User: The target is a BON domain-containing protein from Hyphomicrobiales: MGALRHSIDQATAIQKDFEEAYANESGVVGIGISLNDKHDDLAINVQVSKQAIVQKLPKKFDGLDVVVDVVGAVRTF

The starting antibody Fv, numbered sequentially along its heavy (H:) and light (L:) chains, is: VH: EVQLQQSGAELVRPGASVKLSCKASGYGVTRYAIHWVKQTPVHGLEWIGAIRLRNGETVYNQKFKGKATLTADISSTTAYMELRSLTSEDSAVYFCISLGNGFFLDYWGQGTTLTVSS VL: DIVMTQSPSSLAVSAGEKVTLSCKSSQSLLGRRPYIYDLAWYQQKPGLSPTLLIYWGLYRYSGVPDRFTGSGSGTDFTLTITSVQAEDLAVYYCKQSRDLLTFGGGTKLEIK

Predicted complex (target, then binder):
Amino acid sequence: MGALRHSIDQATAIQKDFEEAYANESGVVGIGISLNDKHDDLAINVQVSKQAIVQKLPKKFDGLDVVVDVVGAVRTF
Amino acid sequence: EVQLQQSGAELVRPGASVKLSCKASGYGVTRYAIHWVKQTPVHGLEWIGAIRLRNGETVYNQKFKGKATLTADISSTTAYMELRSLTSEDSAVYFCISLGNGFFLDYWGQGTTLTVSS
Amino acid sequence: DIVMTQSPSSLAVSAGEKVTLSCKSSQSLLGRRPYIYDLAWYQQKPGLSPTLLIYWGLYRYSGVPDRFTGSGSGTDFTLTITSVQAEDLAVYYCKQSRDLLTFGGGTKLEIK
């Protein structure tokens, strides 16, 4: 459990900006915070309904990686 | 930042129904589900169910089906929980919780005390 | 359903002592990614709503003092408080969010 480059408060603020930019993107079923692939920082986590939607999302946003999970049925409770 | 404001304390008679409210405010709050939790000294915290503000979709703990009914008003971003056929076992503090799709952005309302007096 | 078991149910310690609280789940709480567990620890002081201490099993939430540490993996999780202070009088709950929500029964911490 090492130190992350962004604090949770910083990541949450960036998440709000991300949501404003991508709130209406079709097929986005969830937006949250996760770890990046290297596990050394927080990341924007986007849950999408289909693989094709991944191409419409940026790989980085305001200094955070954007990691995308393709999910099938809605499990957002 | 999300804030949850719950309705005030209730004193009701056995057999009655009560409707508790949880008003959510903050950017993006309609993307979240509102969860309801019952707290008693004997059972601690028990999850009742959840409702998605955007579309009214619900899920219930089987234990509370038939007791609790969850509804929502998207225009006012308010979730409601109706408890029916009240008994003294329904006396508790009830919390609403906003859980985001990030698994850790959970905001708790201040709690509503329900007292069912015989 | 995922059953959450906390122990002990209560304990009393002197200020400055170390305490270790246990939370065990009936199923693994490992999420989609390594080092993310669907397990959180909450502190509830008398008369107040629960507040988040530890998220994803391992990570201290903003503003939580360094004396609070989450550890564990899979089904076995621990909240450690090093050098307990009077203000730590509370009930501590763990919660899983892997499959709906389930809370542990709580651990009441008293300061002698």

Model: Every structure and binding effect here is computed, not measured.

User: The first candidate combines H:Tyr27 to Glu, H:Asn101 to Leu, L:Ile36 to Thr and L:Tyr55 to His. The originals touch the target's Glu20, Gly30, Leu35 and, faintly, Ile8, respectively. What happens?

Model: Predicted affinity falls sharply, and no reliable pose emerges. Placing glutamate near Glu20 may cause repulsion, but no substitution is isolated.

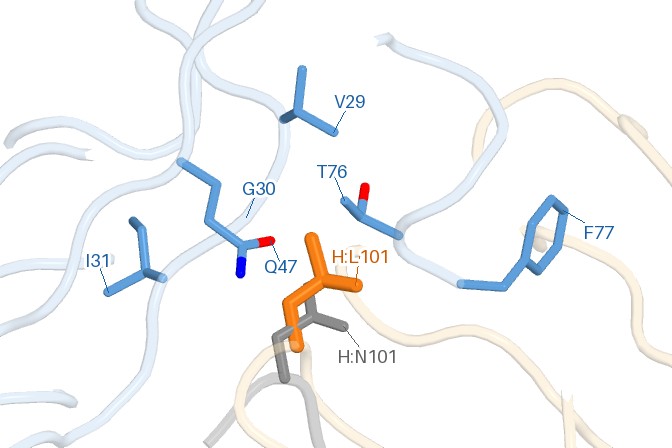
H:Asn101 to Leu near Gly30, with the old side chain gray, the new orange and the target (unprefixed residues) blue. Throughout, dashed lines are the polar contacts of just the one model drawn; the text goes by what most predictions agree on, which may be fewer bonds.

User: What about H:Phe104 to Ile, L:Pro34 to Lys, L:Ile36 to Glu and L:Ser97 to Asp? The first three rest on Ile8 and Ile33, His39, and Leu35; the serine has no lasting partner.

Model: Predicted affinity holds level, so the start remains the baseline. H:Ile104 and L:Lys34 keep the old contacts, and L:Glu36 hydrogen-bonds to Leu35's backbone. H:Arg31 gains a salt bridge to Glu19 while L:Arg33 loses one to Asp37, so the changes may cancel.

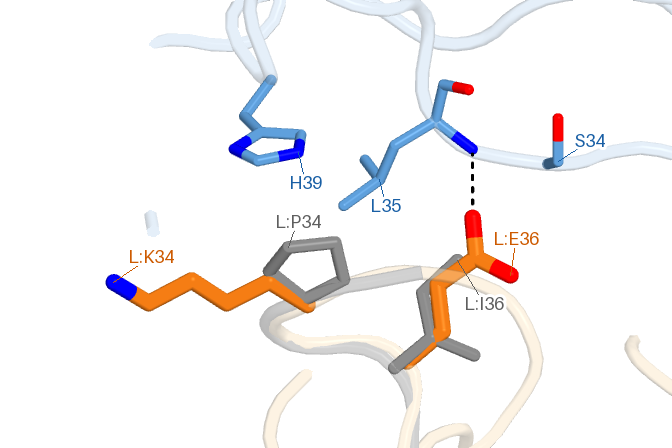
L:Ile36 to Glu and L:Pro34 to Lys beside Ser34, Leu35 and His39.

User: Next come H:Gly102 to Asn, H:Phe103 to Trp, L:Ile36 to Gln and L:Ser62 to Asp. In CDR-H3, the glycine grazes Gly32 and Ile33, and the phenylalanine Gln47. The isoleucine touches Leu35, and the serine hydrogen-bonds to Asp9.

Model: The modelled interface improves, making this the baseline. H:Asn102 packs against Gly32 and Ile33, while H:Trp103 skims the target's tail. L:Gln36 bonds to Leu35's backbone, and L:Asp62 to that of Ile8 and Asp9. These bonds plausibly help, despite the like charge of Asp9.

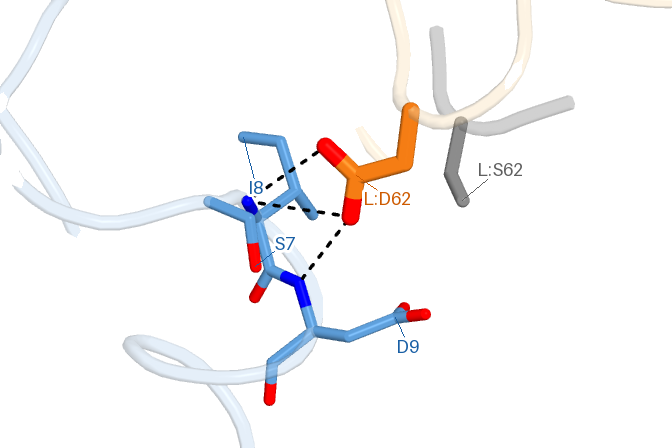
L:Ser62 to Asp beside Ser7, Ile8 and Asp9.

User: And L:Arg32 to Leu, L:Tyr35 to Gln and L:Trp56 to Val? The arginine pairs with Asp69, the tyrosine touches His39, and the CDR-L2 tryptophan covers Ile33, Ser34, Leu35 and Leu42.

Model: This candidate underperforms in silico. L:Gln35 hydrogen-bonds to His39, but the salt bridge disappears and L:Val56 only brushes Leu35. Valine is probably too small for that largely hydrophobic patch.

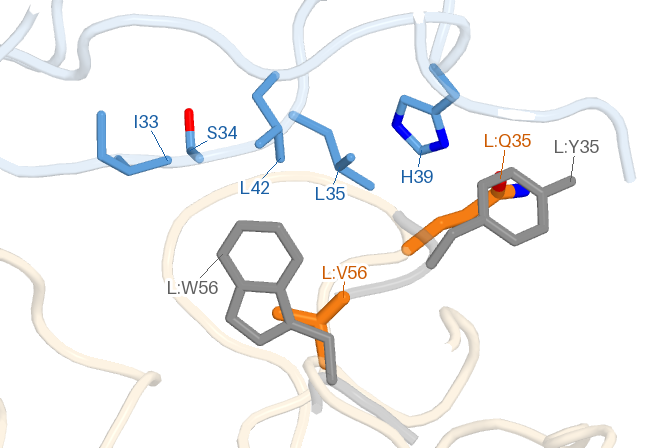
L:Trp56 to Val and L:Tyr35 to Gln around Ile33, Leu35, His39 and Leu42.

User: Consider H:Glu57 to Ile, H:Phe104 to Trp, L:Arg33 to Met and L:Asp62 to Tyr. The originals engage, in order, Phe77; Ile8 and Ile33; Asp37, Val67 and Asp69; and Ser7 through Asp9.

Model: The modelled interface deteriorates severely, leaving no trustworthy pose. Methionine cannot replace arginine's salt bridges, though any of the substitutions could contribute.

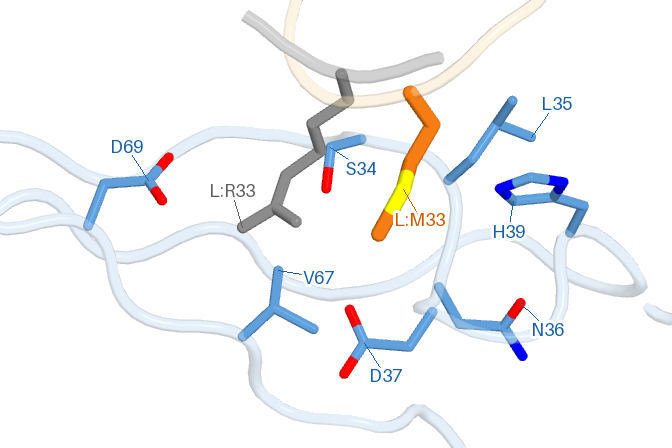
L:Arg33 to Met near Asp37, Val67 and Asp69.

User: What does L:Asp62 to Tyr do alone? This CDR-L2 aspartate bonds to the backbone of Ile8 and Asp9.

Model: Predicted affinity falls. Tyrosine lies against Ser7 and Asp9 without those hydrogen bonds. A small acceptor probably suits the start of this helix, where backbone amides are typically exposed.

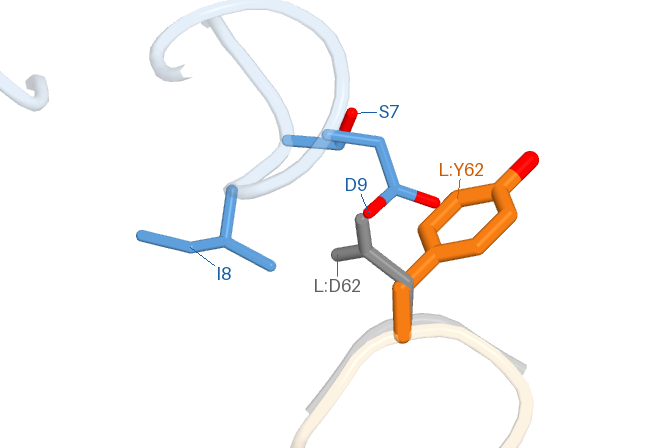
L:Asp62 to Tyr against Ser7, Ile8 and Asp9.

User: Suppose L:Asp62 to Tyr joins H:Phe104 to Ala, L:Pro34 to Met and L:Trp56 to Val. The aspartate holds the helix backbone, the proline touches His39, and both aromatics meet Ile33 and nearby hydrophobic residues.

Model: It underperforms badly in silico, with no dependable pose. Shrinking both aromatics likely strips away packing, compounding the cost of L:Tyr62.

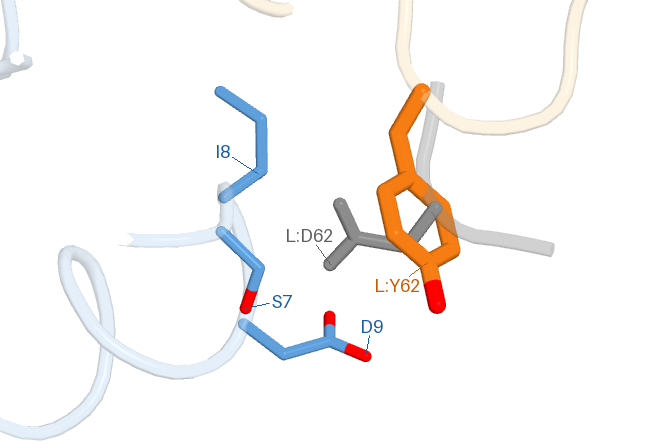
L:Asp62 to Tyr with Ser7, Ile8 and Asp9.

User: How does L:Tyr35 to Asp fare? This CDR-L1 ring rests on His39.

Model: The modelled interface deteriorates. Aspartate keeps the contact and even hydrogen-bonds to His39, while H:Arg52 ends up near the like-charged Arg75. The ring's broad surface may be worth more than an exposed hydrogen bond.

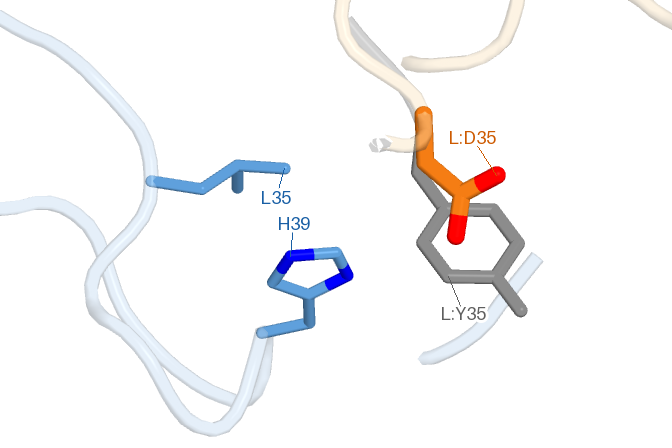
L:Tyr35 to Asp near Leu35 and His39.

User: Take H:Leu105 to Ile, L:Arg32 to Tyr, L:Pro34 to Thr and L:Leu58 to Asn. H:Leu105 grazes Ile8 and Thr12, the arginine pairs with Asp69, the proline touches His39, and L:Leu58 has no regular partner.

Model: Predicted affinity drops. H:Ile105 meets Ile8 and H:Trp103 settles on Gly30 through Gly32, but L:Tyr32 disengages, L:Thr34 leaves His39 and L:Asp62 loses a backbone bond. The missing salt bridge is a likely contributor.

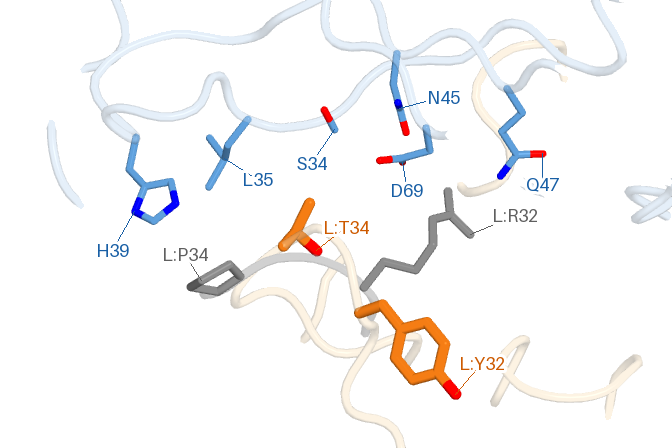
L:Arg32 to Tyr and L:Pro34 to Thr near His39 and Asp69.

User: And L:Gln36 to Asp? The CDR-L1 glutamine packs against Ser34 and Leu35 and bonds to the latter's backbone.

Model: In silico, it underperforms the baseline. Aspartate makes only glancing contact and loses the bond, probably because it is too short.

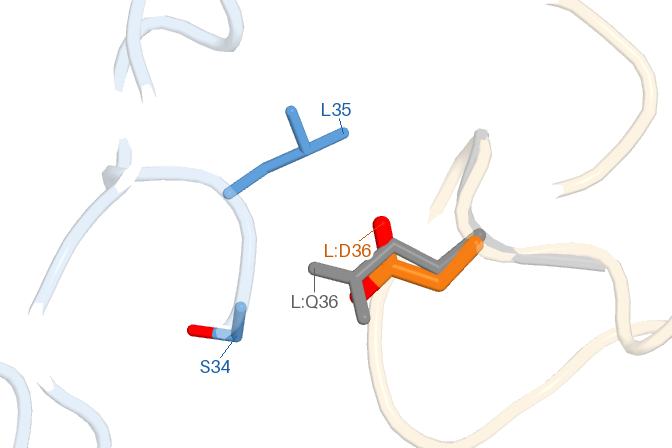
L:Gln36 to Asp beside Ser34 and Leu35.

User: What about H:Tyr27 to Lys, H:Ala33 to Ser and L:Tyr55 to Asp? These currently touch Lys16, Phe77 and Ile8, respectively.

Model: Predicted affinity falls steeply, and the pose becomes uncertain. Polar groups may sit poorly against Phe77 and Ile8, and lysine could repel Lys16.

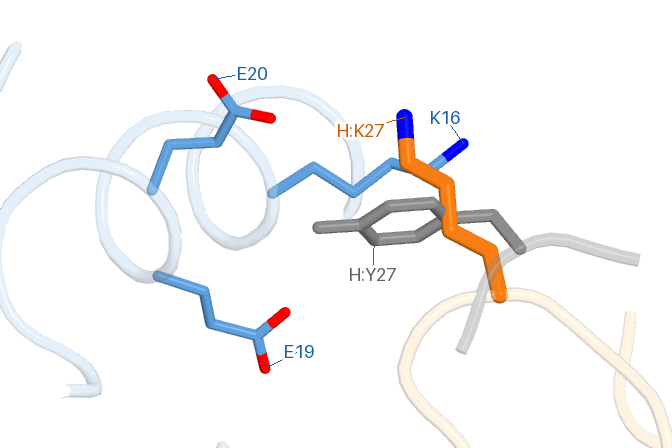
H:Tyr27 to Lys near Lys16, Glu19 and Glu20.

User: Another candidate has H:Leu105 to Tyr, L:Tyr35 to Asn and L:Tyr59 to Arg. The leucine skims Ile8 and Thr12, L:Tyr35 touches His39, and L:Tyr59 rests on Leu4 and Leu35.

Model: The modelled interface deteriorates. H:Tyr105 finds no stable partner, and L:Asn35 scarcely reaches His39. L:Arg59 bonds to Gly2's backbone but abandons Leu35. Lost aromatic packing may explain the result.

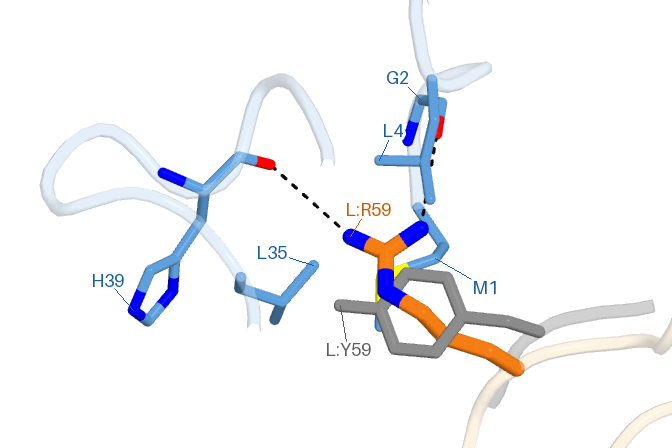
L:Tyr59 to Arg near Met1, Gly2, Leu4 and Leu35.

User: How about H:Leu99 to Pro, H:Asn101 to Gln and L:Pro34 to Lys? The leucine makes no lasting contact, the asparagine now bonds to Glu19, and the proline touches His39.

Model: Predicted affinity rises, and all three enter the baseline. H:Gln101 bonds to Gln15, L:Lys34 keeps His39, and L:Arg33 trades Asp37 and Val67 for Ser34. The contacts offer no clear explanation; H:Pro99 stays off the target but might stiffen CDR-H3.

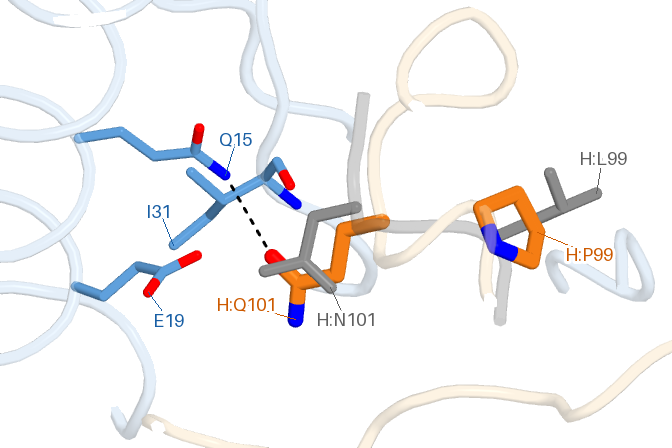
H:Asn101 to Gln and H:Leu99 to Pro near Gln15, Glu19 and Ile31.

User: What follows from L:Arg33 to Thr? This CDR-L1 arginine touches Ser34 and pairs with Asp69.

Model: The candidate underperforms in silico. Threonine packs against Leu35 and bonds to His39, which L:Lys34 no longer touches. That apparently fails to repay the lost salt bridge.

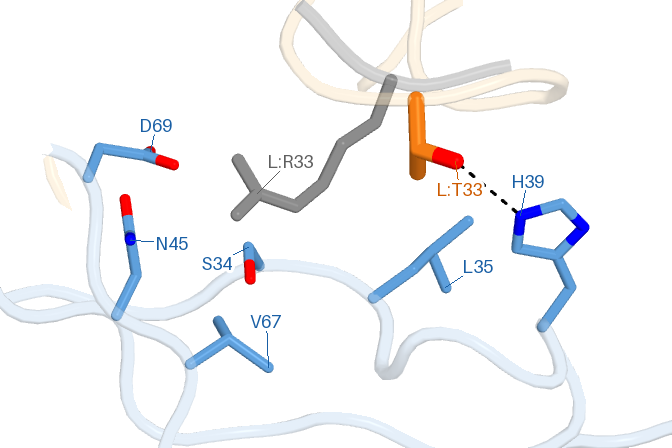
L:Arg33 to Thr among Ser34, Leu35, His39 and Asp69.

User: And H:Gly100 to Lys, at a CDR-H3 position with no consistent target contact?

Model: It outperforms the baseline in silico and replaces it. Lysine forms a salt bridge with Asp9 and lies against Thr12, while H:Gln101 gains a bond to Thr12 and H:Tyr32 one to Gln15. Its length and charge seem to suit this helix.

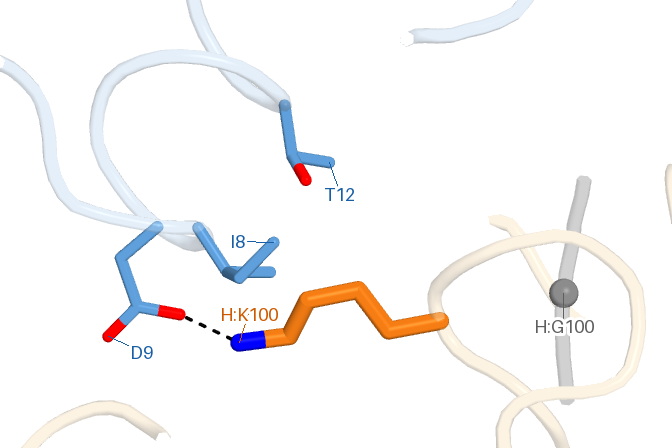
H:Gly100 to Lys near Ile8, Asp9 and Thr12, with the old binder overlaid on the new pose.

User: Consider H:Tyr32 to His, L:Tyr55 to Arg, L:Leu58 to Met and L:Asp62 to Gly. The originals engage, in order, Gln15 and Thr76; Ile8; Met1, faintly; and the backbone of Ile8 and Asp9.

Model: Predicted affinity plunges, with no credible pose. Glycine cannot supply aspartate's hydrogen bonds, and arginine may suit Ile8 poorly, but their effects are inseparable here.

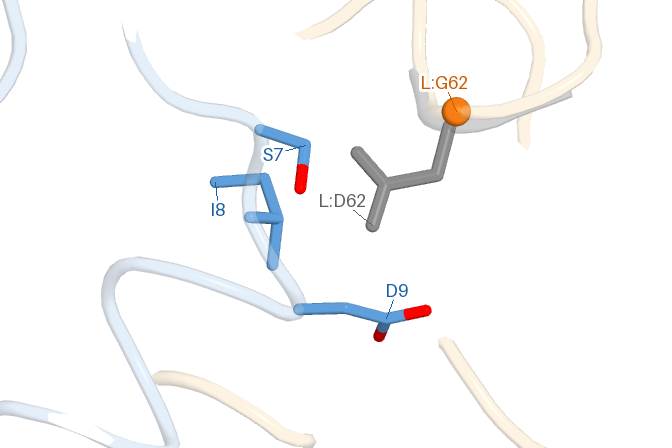
L:Asp62 to Gly near Ser7, Ile8 and Asp9, with the variant overlaid on the earlier pose.

User: What about L:Tyr61 to Asp, L:Arg98 to Gln and L:Leu100 to Gly? The tyrosine touches Ile8; the two CDR-L3 residues have no lasting target contacts.

Model: The modelled interface deteriorates greatly. L:Asp61 only brushes Ile8, H:His35 and H:Asn102 let go of Phe77, and L:Gln36 loses packing on Leu35. These scattered losses suggest that the CDR-L3 residues may support neighbouring loops.

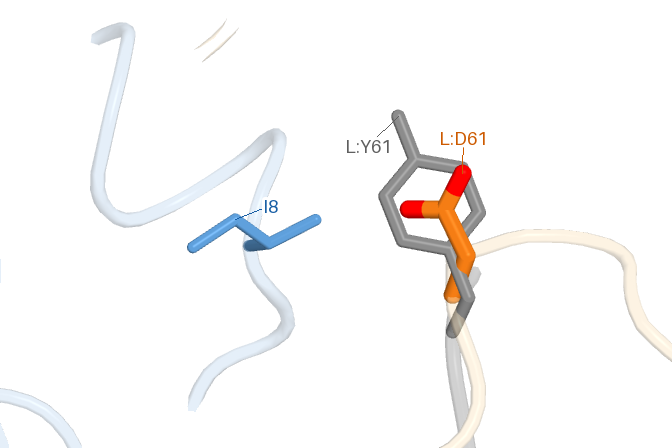
L:Tyr61 to Asp beside Ile8.

User: Suppose L:Tyr61 to Asp instead accompanies H:Phe104 to Ile, H:Leu105 to Gln and L:Asp38 to Tyr. Both aromatics touch Ile8, and the other two currently lack steady partners.

Model: Predicted affinity rises, giving a new baseline. H:Ile104 spans Ile8 and Ile33, H:Gln105 meets Ile8, L:Asp61 grazes it, and L:Tyr38 stays off the target. H:Asn102 bonds to Thr12 and pairs backbone to backbone with Ile33, though H:Lys100 loses its salt bridge. Better seating of CDR-H3 may explain the gain, and the earlier loss now points more toward CDR-L3 than L:Asp61.

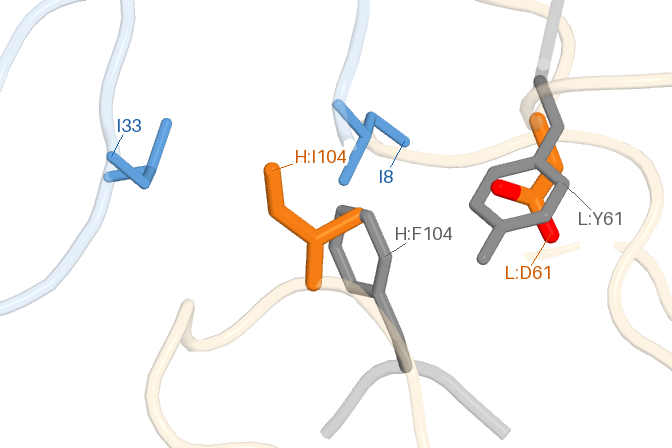
H:Phe104 to Ile and L:Tyr61 to Asp near Ile8 and Ile33.

User: Which design is best overall, and what does this target want?

Model: That last candidate far outperforms the start in silico, with a confidently modelled interface: VH: EVQLQQSGAELVRPGASVKLSCKASGYGVTRYAIHWVKQTPVHGLEWIGAIRLRNGETVYNQKFKGKATLTADISSTTAYMELRSLTSEDSAVYFCISPKQNWIQDYWGQGTTLTVSS VL: DIVMTQSPSSLAVSAGEKVTLSCKSSQSLLGRRKYQYYLAWYQQKPGLSPTLLIYWGLYRDDGVPDRFTGSGSGTDFTLTITSVQAEDLAVYYCKQSRDLLTFGGGTKLEIK

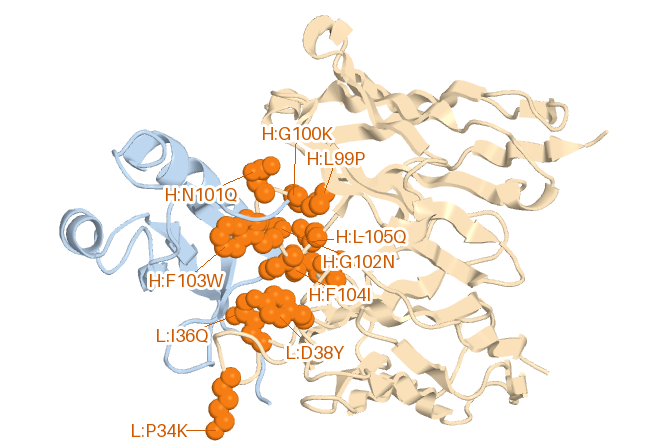
The final complex, with the target pale blue, the binder pale orange and side chains that differ from the start as orange spheres.

The predictions favor hydrophobic cover for Ile8, Ile33, Leu35 and Leu42, supplied by H:Ile104 and the rings of L:Tyr55, L:Trp56 and L:Tyr59. H:Trp103 lies across Gly30 through Gly32, while H:Ala33, H:Ala50, H:Arg52, H:Glu57 and H:Val59 surround Phe77.

Around this core, they favor arginines at L:32 and L:33 for Asp69 and at H:31 for Glu19, an aromatic at L:35 for His39, and polar residues that reach exposed backbone: L:Gln36, L:Asp62 and H:Asn102. Lysine at H:100 is the only predicted gain isolated to one substitution, although its salt bridge does not persist.

They disfavor shortening L:Gln36, putting bulk at L:62, removing L:Arg33's charge and swapping L:Tyr35 for a small polar residue. On weaker evidence from combined substitutions, they also argue against shrinking L:Trp56, replacing L:Tyr55 or trimming the CDR-L3 side chains.